Stepwise mutation of a nanobody against the proteinase inhibitor SMPI

The starting design was a 124-residue nanobody that sat against the strands and adjoining loops of its target, proteinase inhibitor I36 SMPI from Streptomycetaceae. All structures and outcomes here came from computation, and experiments might show different effects on binding.

Target sequence: MRRRIVCALALTTSLLSAMASPGAFAGEATAASCVPGQVCFWAAPGFTGTPAATFELATTNANECVSLPDGVDALSFANRMDRYVTMYQSRECATEGDFSTYPGQGVFVPKVPYVVRAFQIWEKP

Starting nanobody: DVQLVESGGGLVHPGGSLRLSCAASGRTFIIYVMGWFRQAPGKDREFVAAIFWEVSLPYYADSVQGRFTISRDNDKNSVYLQMNSLKPEDTAVYYCAASGLPVLSNRAERYDYWGRGTQVTVSS

The predicted pose of the binder on its target:
């Protein structure tokens, strides 16, 4: 019982979370700046630094192409909206360039398969 | 594993219509995305349309938007491609494709399962 309690305390202090351990927690902490209701874009892989662009569900029209700001080429992103999102290589959302559609519910992509330059969210099904 | 079988291809005049079917069998519970690619002679395989299985959300290449409609029937583990206003440029082998990942991509390498294809020919 004492050993289990000590292990449990060590395990509960692993709330401390050594889990805050470098890779995962650092990545999550960086991406944690992208809060529910947002879609966020970083100019570097791994959610490095401050997001280069952030968009709010409340002010983003569904079914409309949204170009990232001029000069922003995203290499990682997080979708914290409860909407499907299409990420486009084309700044005009053209399907001749690469695109992929991701579900909502907290999708985190630390290394995009192509540079993202625009997105479009979709109405709930 | 998952097997995909296409049907419904054929010869049609410009402006005509065809309906392609793709039946999935095997371990179909792993499918997240299902759709269609096509390959014309001498060209790379190109995305046509795909649909998220559970929520029936379809996505189309610009070249077919408004003319083609993808739909699914989960009870029959099938997807359909209704092709209207067909053009000679739509002539190709049409392949059914499926992915076990919850990402719908226009890149063929993102799809794990493929049918053998069905020929669609649009000619006078």
């Amino acid at each position: 019982m004492r050993r289990r309690i000590v292990c449990a305390l060590a395990l509960t202090t692993s709330l401390l979370s050594a889990m805050a351990s470098p890779g995962a927690f650092a990545g999550e902490a960086t991406a944690a700046s992208c809060v529910p209701g947002q879609v966020c874009f970083w100019a570097a892989p791994g959610f490095t630094g401050t997001p280069a662009a952030t968009f709010e569900l409340a002010t983003t029209n569904a079914n409309e192409c949204v170009s990232l700001p001029d000069g922003v080429d995203a290499l990682s992103f997080a979708n914290r909206m409860d909407r499907y999102v299409t990420m486009y290589q084309s700044r005009e959302c053209a399907t001749e360039g690469d695109f992929s559609t991701y579900p909502g519910q907290g999708v985190f992509v630390p290394k995009v398969p192509y540079v993202v330059r625009a997105f479009q969210i979709w109405e709930k099904p | 594993d998952v097997q995909l079988v296409e049907s419904g291809g054929g010869l049609v005049h410009p402006g005509g219509s065809l309906r392609l079917s793709c039946a999935a069998s095997g371990r179909t519970f792993i499918i997240y995305v299902m759709g269609w690619f096509r390959q014309a002679p001498g060209k790379d395989r190109e995305f046509v349309a795909a649909i998220f299985w559970e929520v029936s959300l379809p996505y189309y290449a610009d070249s077919v938007q408004g003319r083609f409609t993808i739909s699914r029937d989960n009870d029959k583990n099938s997807v359909y491609l209704q092709m209207n206003s067909l053009k000679p440029e739509d002539t190709a082998v049409y392949y059914c494709a499926a992915s076990g990942l919850p990402v719908l991509s226009n890149r063929a390498e993102r799809y794990d399962y493929w049918g053998r294809g069905t020929q669609v020919t649009v000619s006078s």

Residues were numbered sequentially along each chain, without an antibody scheme. The nanobody's CDR3 loop ran beside target residues Gly97 to Tyr102, while CDR2 lay against target Tyr84, Thr101, Trp122 and Pro125. From the framework, Phe47 rested on target Phe99 and Asp62 hydrogen-bonded to target Thr95. Each step mutated the working design, the best nanobody so far, and was compared with it.

Step 1 changed phenylalanine 52 to isoleucine in CDR2 and asparagine 106 to isoleucine in CDR3. Phe52 had packed against target Tyr84 and Thr101, while Asn106 had hydrogen-bonded to the target backbone at Thr95, Gly97 and Phe99. The variant ranked far worse and was discarded. It had no reliable pose, and either the lost ring or the lost amide could have been responsible.

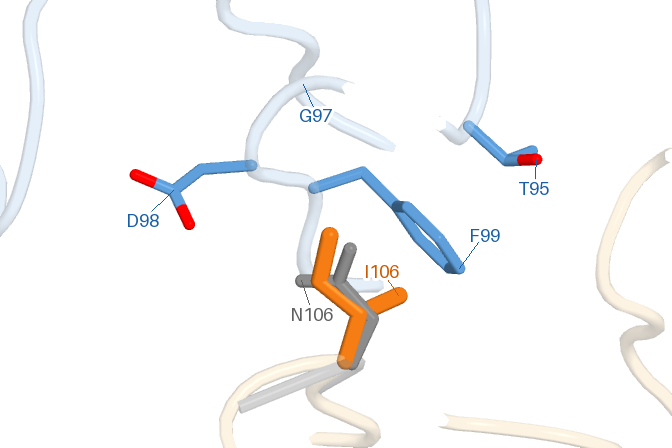
Asparagine 106 to isoleucine, overlaid on the earlier pose near target Thr95, Gly97, Asp98 and Phe99, with the old side chain gray, the new orange and the target blue. Only one of the repeated predictions is pictured each time, with dashes for its possible hydrogen bonds; some don't hold up in repeat predictions, and the text doesn't count them.

Step 2 mutated asparagine 106 to leucine alone. Besides its hydrogen bonds, Asn106 had nestled against target Asp98 and Phe99. Predicted binding diminished sharply, and the mutation was dropped. Again the nanobody could not be placed with confidence. Leucine is close to asparagine in size but has no polar side-chain atoms, so this site probably needed a partner for the target's backbone groups.

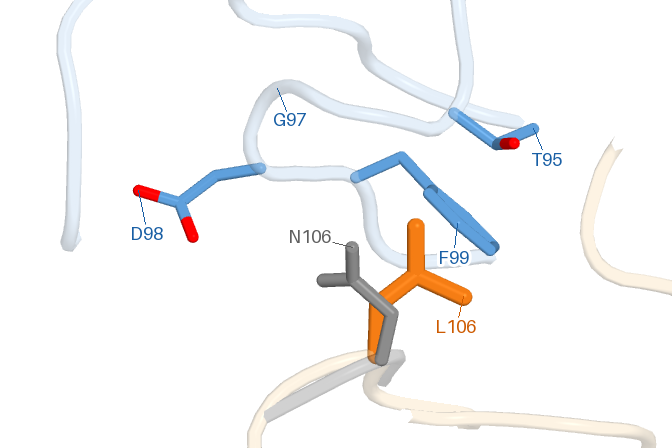
Asparagine 106 to leucine, overlaid on the earlier pose near target Thr95, Gly97, Asp98 and Phe99.

Step 3 took leucine 104 to methionine in CDR3, where the main chain had hydrogen-bonded to that of target Thr101. The ranking was essentially unchanged, so leucine stayed. The bond persisted, as expected of one that uses no side-chain atoms. Elsewhere, nanobody Leu57 reached target Trp122, and nanobody Tyr59 shifted from target Thr101 toward Thr86 and Tyr88.

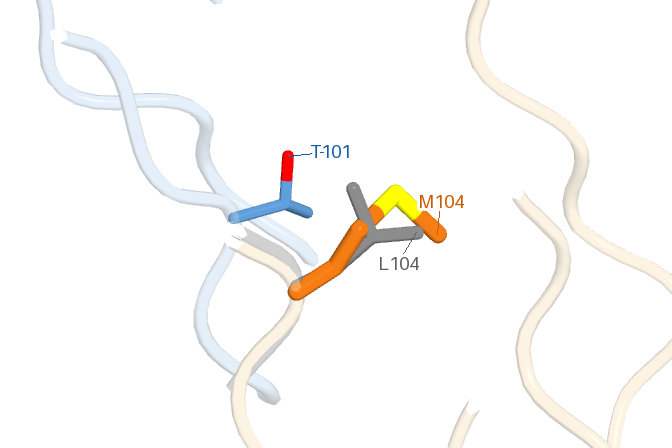
Leucine 104 to methionine, with target Thr101.

Step 4 combined proline 102 to alanine with serine 105 to glycine, both in CDR3. Pro102 had only grazed target Thr101 and Pro103, whereas Ser105 had hydrogen-bonded to target Ser100. This pair ranked worse and was set aside. Alanine made the same faint contacts, but glycine lost the hydrogen bond. That loss, or a looser loop, may have outweighed new bonds from nanobody Tyr59 and Arg110 to target Trp122 and Ser100, respectively.

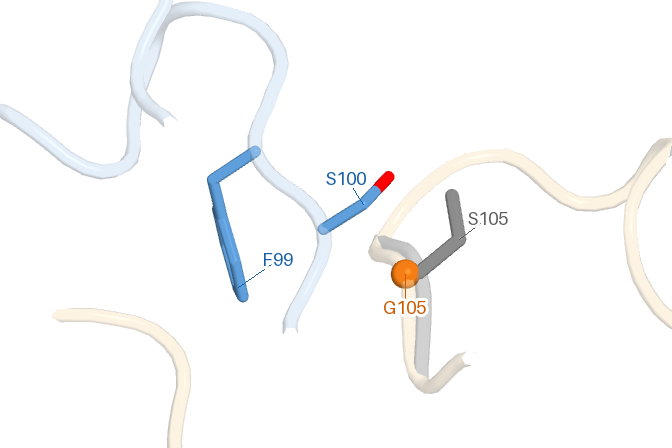
Serine 105 to glycine, with target Phe99 and Ser100.

In step 5, tyrosine 59 to serine in CDR2 accompanied serine 105 to tyrosine. Tyr59 had lain against target Thr101 and Trp122, and Ser105 had bonded to target Ser100. The pair was predicted to diminish binding greatly and was not kept. No dependable pose emerged. Removing a packing surface and crowding the target strand with a ring were both plausible causes.

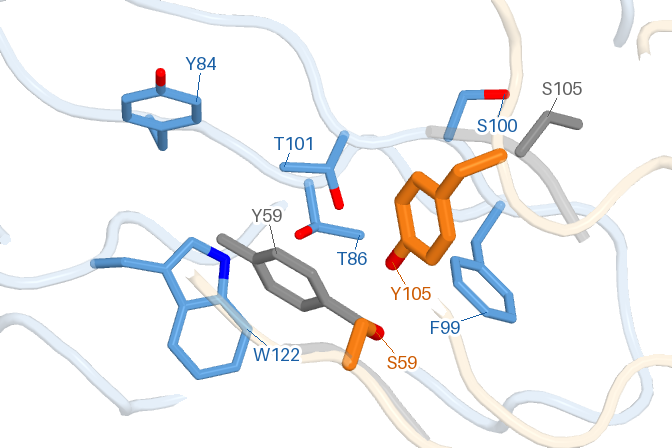
Serine 105 to tyrosine and tyrosine 59 to serine, overlaid on the earlier pose near target residues including Phe99, Ser100, Thr101 and Trp122.

Step 6 changed tyrosine 111 to tryptophan at a CDR3 position with no steady target contact. The variant ranked better and became the working design. Tryptophan made no lasting contact either, so any benefit was presumably indirect, perhaps through its larger ring supporting the loop.

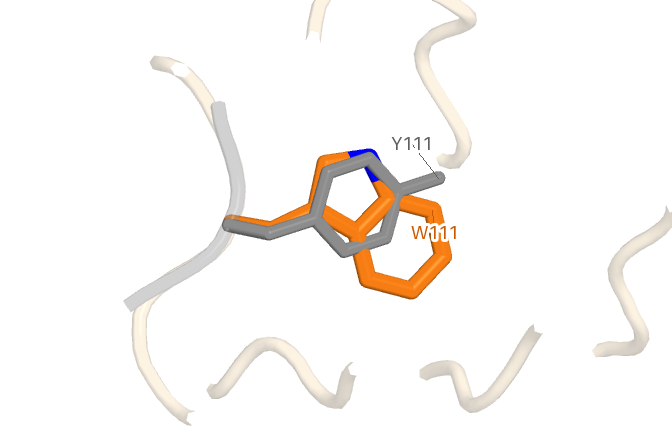
Tyrosine 111 to tryptophan, with no target residue close enough to draw.

Step 7 mutated serine 56 to asparagine in CDR2, where the serine had lacked any consistent contact with the target. A much worse ranking followed, and serine was retained. Asparagine merely brushed target Pro125, which did not explain so large an effect.

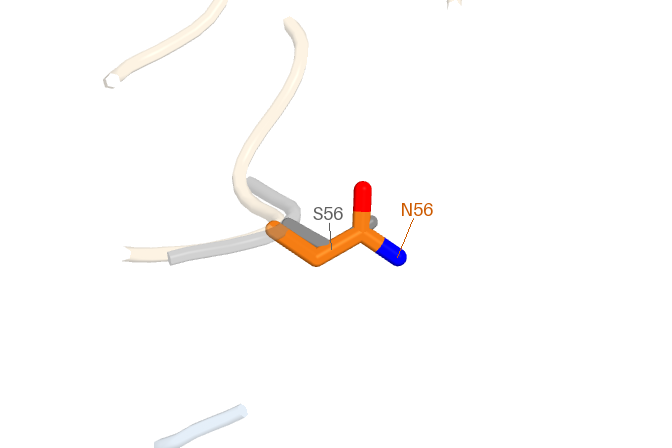
Serine 56 to asparagine, with no target residue in drawing range.

Step 8 paired tryptophan 53 to arginine in CDR2 with aspartate 112 to glutamine in CDR3. Neither original residue had steadily touched the target. Together they were predicted to boost binding, and both were carried forward. The new residues also stayed off the interface. The added net positive charge might have suited the acidic target loop bearing Glu96 and Asp98, but no contact supported this, and neither mutation could be credited alone.

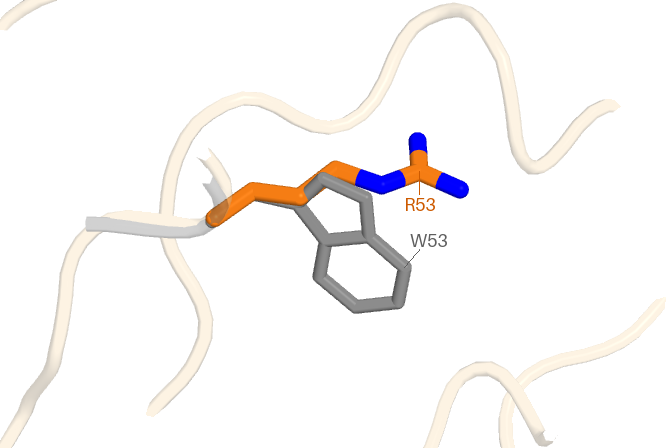
Tryptophan 53 to arginine, with no target residue near enough to show.

Step 9 introduced phenylalanine 52 to tyrosine and arginine 107 to histidine. Phe52 had packed against target Tyr84 and Thr101, and Arg107 in CDR3 had formed a salt bridge with target Asp98. The result ranked far worse and was abandoned. Its pose was uncertain. Histidine, shorter and mostly neutral, would be a poor substitute in the salt bridge, although the extra hydroxyl at position 52 might also have interfered.

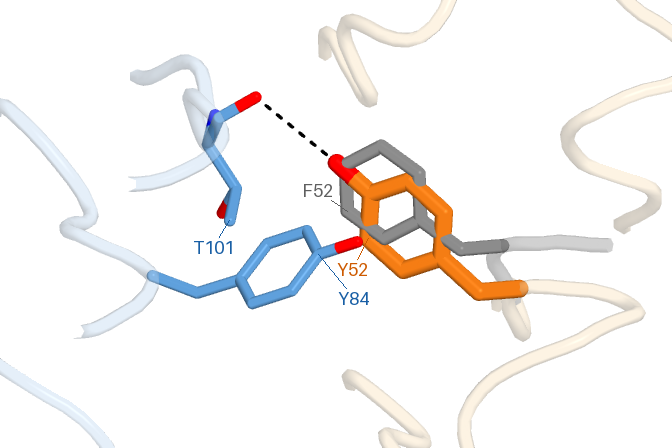
Phenylalanine 52 to tyrosine, with target Tyr84 and Thr101.

Step 10 changed proline 58 to threonine, at a CDR2 position without regular target contact. This was predicted to diminish binding severely, so proline remained. Threonine made no steady contact either. Proline restricts the backbone, and it may have held its neighbors Leu57 and Tyr59 in position against the target.

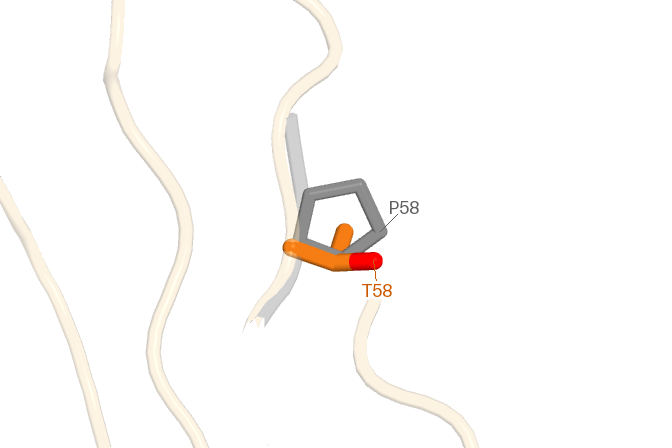
Proline 58 to threonine, with no target residue close enough to draw.

Step 11 shortened glutamate 109 to aspartate in CDR3, where the glutamate had no stable contact with the target. The variant ranked about the same and was not adopted. Aspartate kept the charge and likewise stayed clear of the interface, consistent with the neutral result.

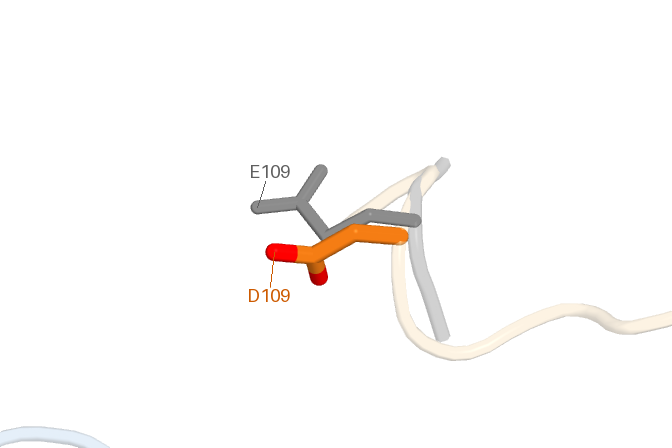
Glutamate 109 to aspartate, with no target residue in drawing range.

Step 12 joined proline 102 to tyrosine with leucine 104 to serine. Pro102 had lightly touched target Thr101 and Pro103, and Leu104 had paired its backbone with target Thr101. Predicted binding fell steeply, and both mutations were discarded. No convincing pose was found. A bulky ring at 102 or the loss of hydrophobic bulk at 104 could have disturbed the loop.

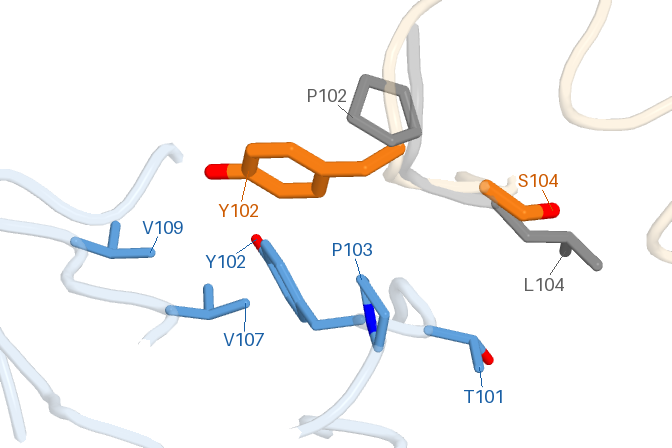
Leucine 104 to serine and proline 102 to tyrosine, with target residues including Thr101, Tyr102 and Pro103.

Step 13 tested leucine 104 to isoleucine, at the same main-chain link to target Thr101. It ranked worse, leaving leucine in place. The backbone bond survived, while nanobody Tyr59 traded contacts with target Thr101 and Trp122 for Thr86, Tyr88 and Phe99. Since methionine had been tolerated, isoleucine's branching next to the backbone may have been the difficulty.

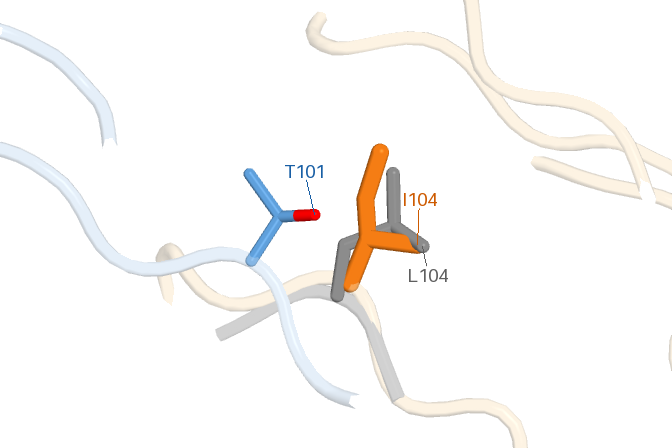
Leucine 104 to isoleucine, with target Thr101.

Step 14 mutated proline 102 to asparagine, replacing a residue that had just skimmed target Thr101 and Pro103. A boost in binding was predicted, and Asn102 entered the working design. It retained only a faint touch on target Pro103, so the contacts did not account for the gain. Releasing proline's constraint may have helped, though alanine and tyrosine here had appeared only in pairs that ranked worse.

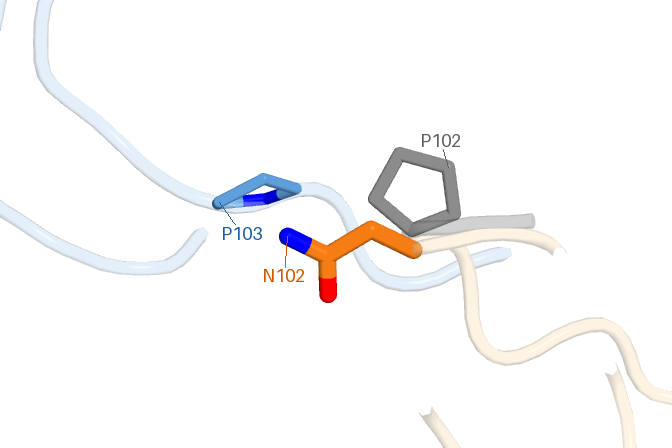
Proline 102 to asparagine, with target Pro103.

Step 15 revisited proline 58 to threonine in the updated working design, where the proline still had no steady target contact. Once more the variant ranked far worse and was dropped. Threonine stayed off the target, but nanobody Tyr59 gained a hydrogen bond to target Thr86, and nanobody Asp62 lost one to the backbone of target Thr95. These shifts fitted a role for proline in shaping this segment.

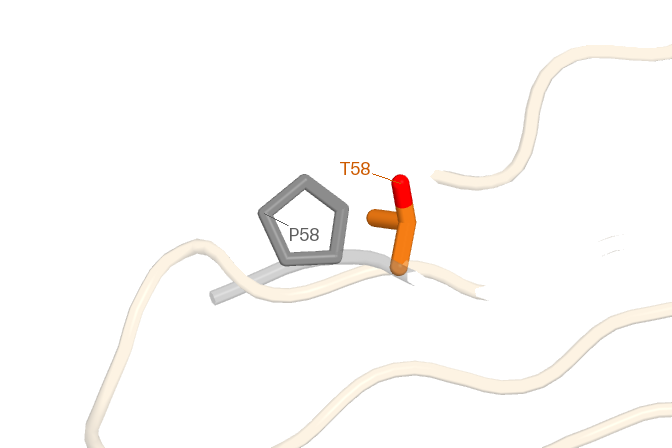
Proline 58 to threonine in the updated design, with no target residue near enough to show.

Step 16 returned to serine 56 to asparagine, with the serine now grazing target Pro125. Predicted binding was about level, and serine was kept. Asparagine had no consistent contact. The contrast with step 7 suggested that the effect depended on the surrounding sequence, or that the earlier penalty was unreliable.

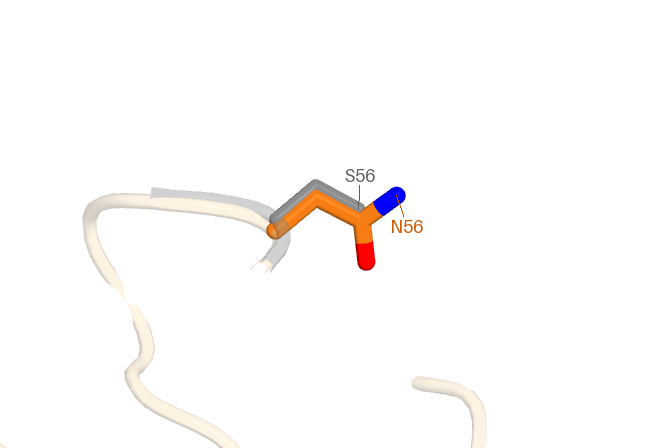
Serine 56 to asparagine in the updated design, with no target residue close enough to draw.

Step 17 changed serine 105 to tryptophan. At this stage the serine had only light contact with target Phe99 and Ser100. The mutation ranked much worse and was rejected. As in the tyrosine-containing pair of step 5, no trustworthy pose resulted, suggesting too little room for a ring beside the target strand.

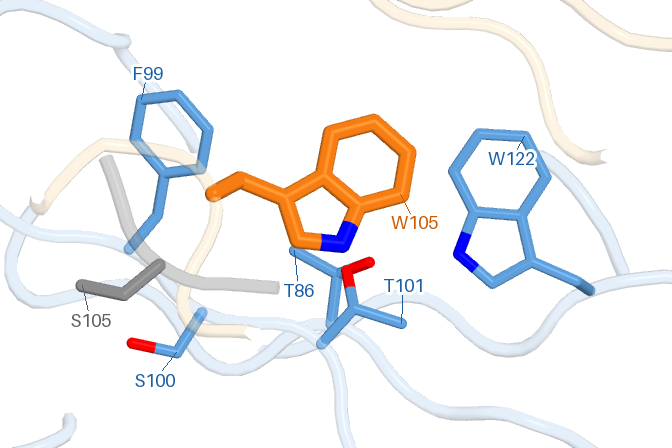
Serine 105 to tryptophan, with target Thr86, Phe99, Ser100, Thr101 and Trp122.

Step 18 combined tyrosine 59 to isoleucine with arginine 110 to alanine in CDR3. Tyr59 had rested on target Trp122, and Arg110 had just reached target Pro113. The pair was predicted to boost binding greatly and became the working design. Ile59 packed against both target Phe99 and Trp122, Ala110 made no steady contact, and nanobody Arg107 gained packing against target Tyr114. A compact hydrophobic residue may have fitted those aromatic rings better, and trimming Arg110 may have freed Arg107, but the two effects were not separated.

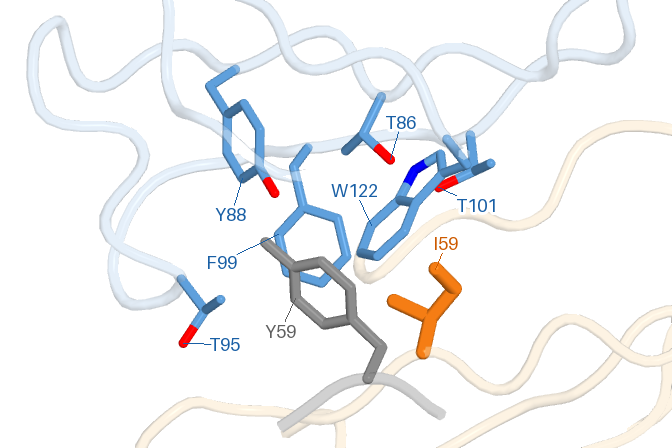
Tyrosine 59 to isoleucine, with target residues including Thr86, Tyr88, Phe99 and Trp122.

This was the best design overall. It carried Arg53, Ile59, Asn102, Ala110, Trp111 and Gln112, ranked far better than the start, and had a confidently modelled interface.

Final nanobody: DVQLVESGGGLVHPGGSLRLSCAASGRTFIIYVMGWFRQAPGKDREFVAAIFREVSLPIYADSVQGRFTISRDNDKNSVYLQMNSLKPEDTAVYYCAASGLNVLSNRAEAWQYWGRGTQVTVSS

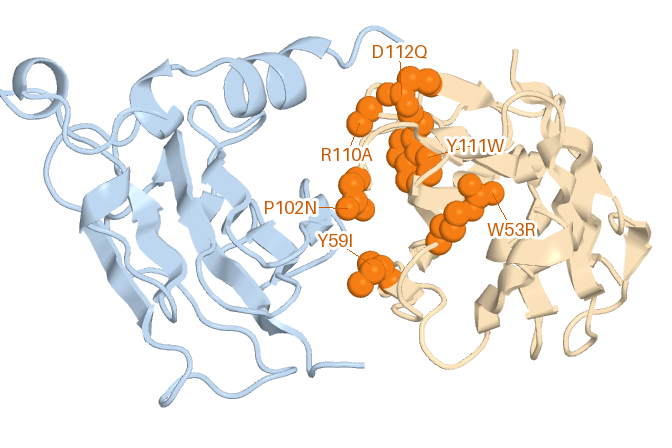
The final complex, with the target pale blue, the nanobody pale orange and the mutated side chains as orange spheres.

The predictions favored a binder that followed the target backbone from Gly97 to Thr101. In the nanobody's CDR3, this meant a polar amide at 106, a small serine at 105 facing target Ser100, and leucine or methionine at 104, whose main chain paired with target Thr101. Arg107 supplied a positive charge for target Asp98, and Val103 packed against target Tyr102.

Beside this polar strip, the favored design covered target Tyr84, Phe99, Trp122 and Pro125 with the hydrophobic side chains of Phe47, Phe52, Val55, Leu57 and Ile59. Nanobody Asp62 hydrogen-bonded to target Thr95, despite lying near the like charge of target Glu96. Support for Phe52, Ile59 and Arg107 came from contacts and paired mutations only, and the other residues in this hydrophobic patch were never varied. The predictions argued against hydrophobic replacements for Asn106, large rings at 105, isoleucine at 104, and exchanging Pro58 for threonine, even though that proline made no steady contact with the target.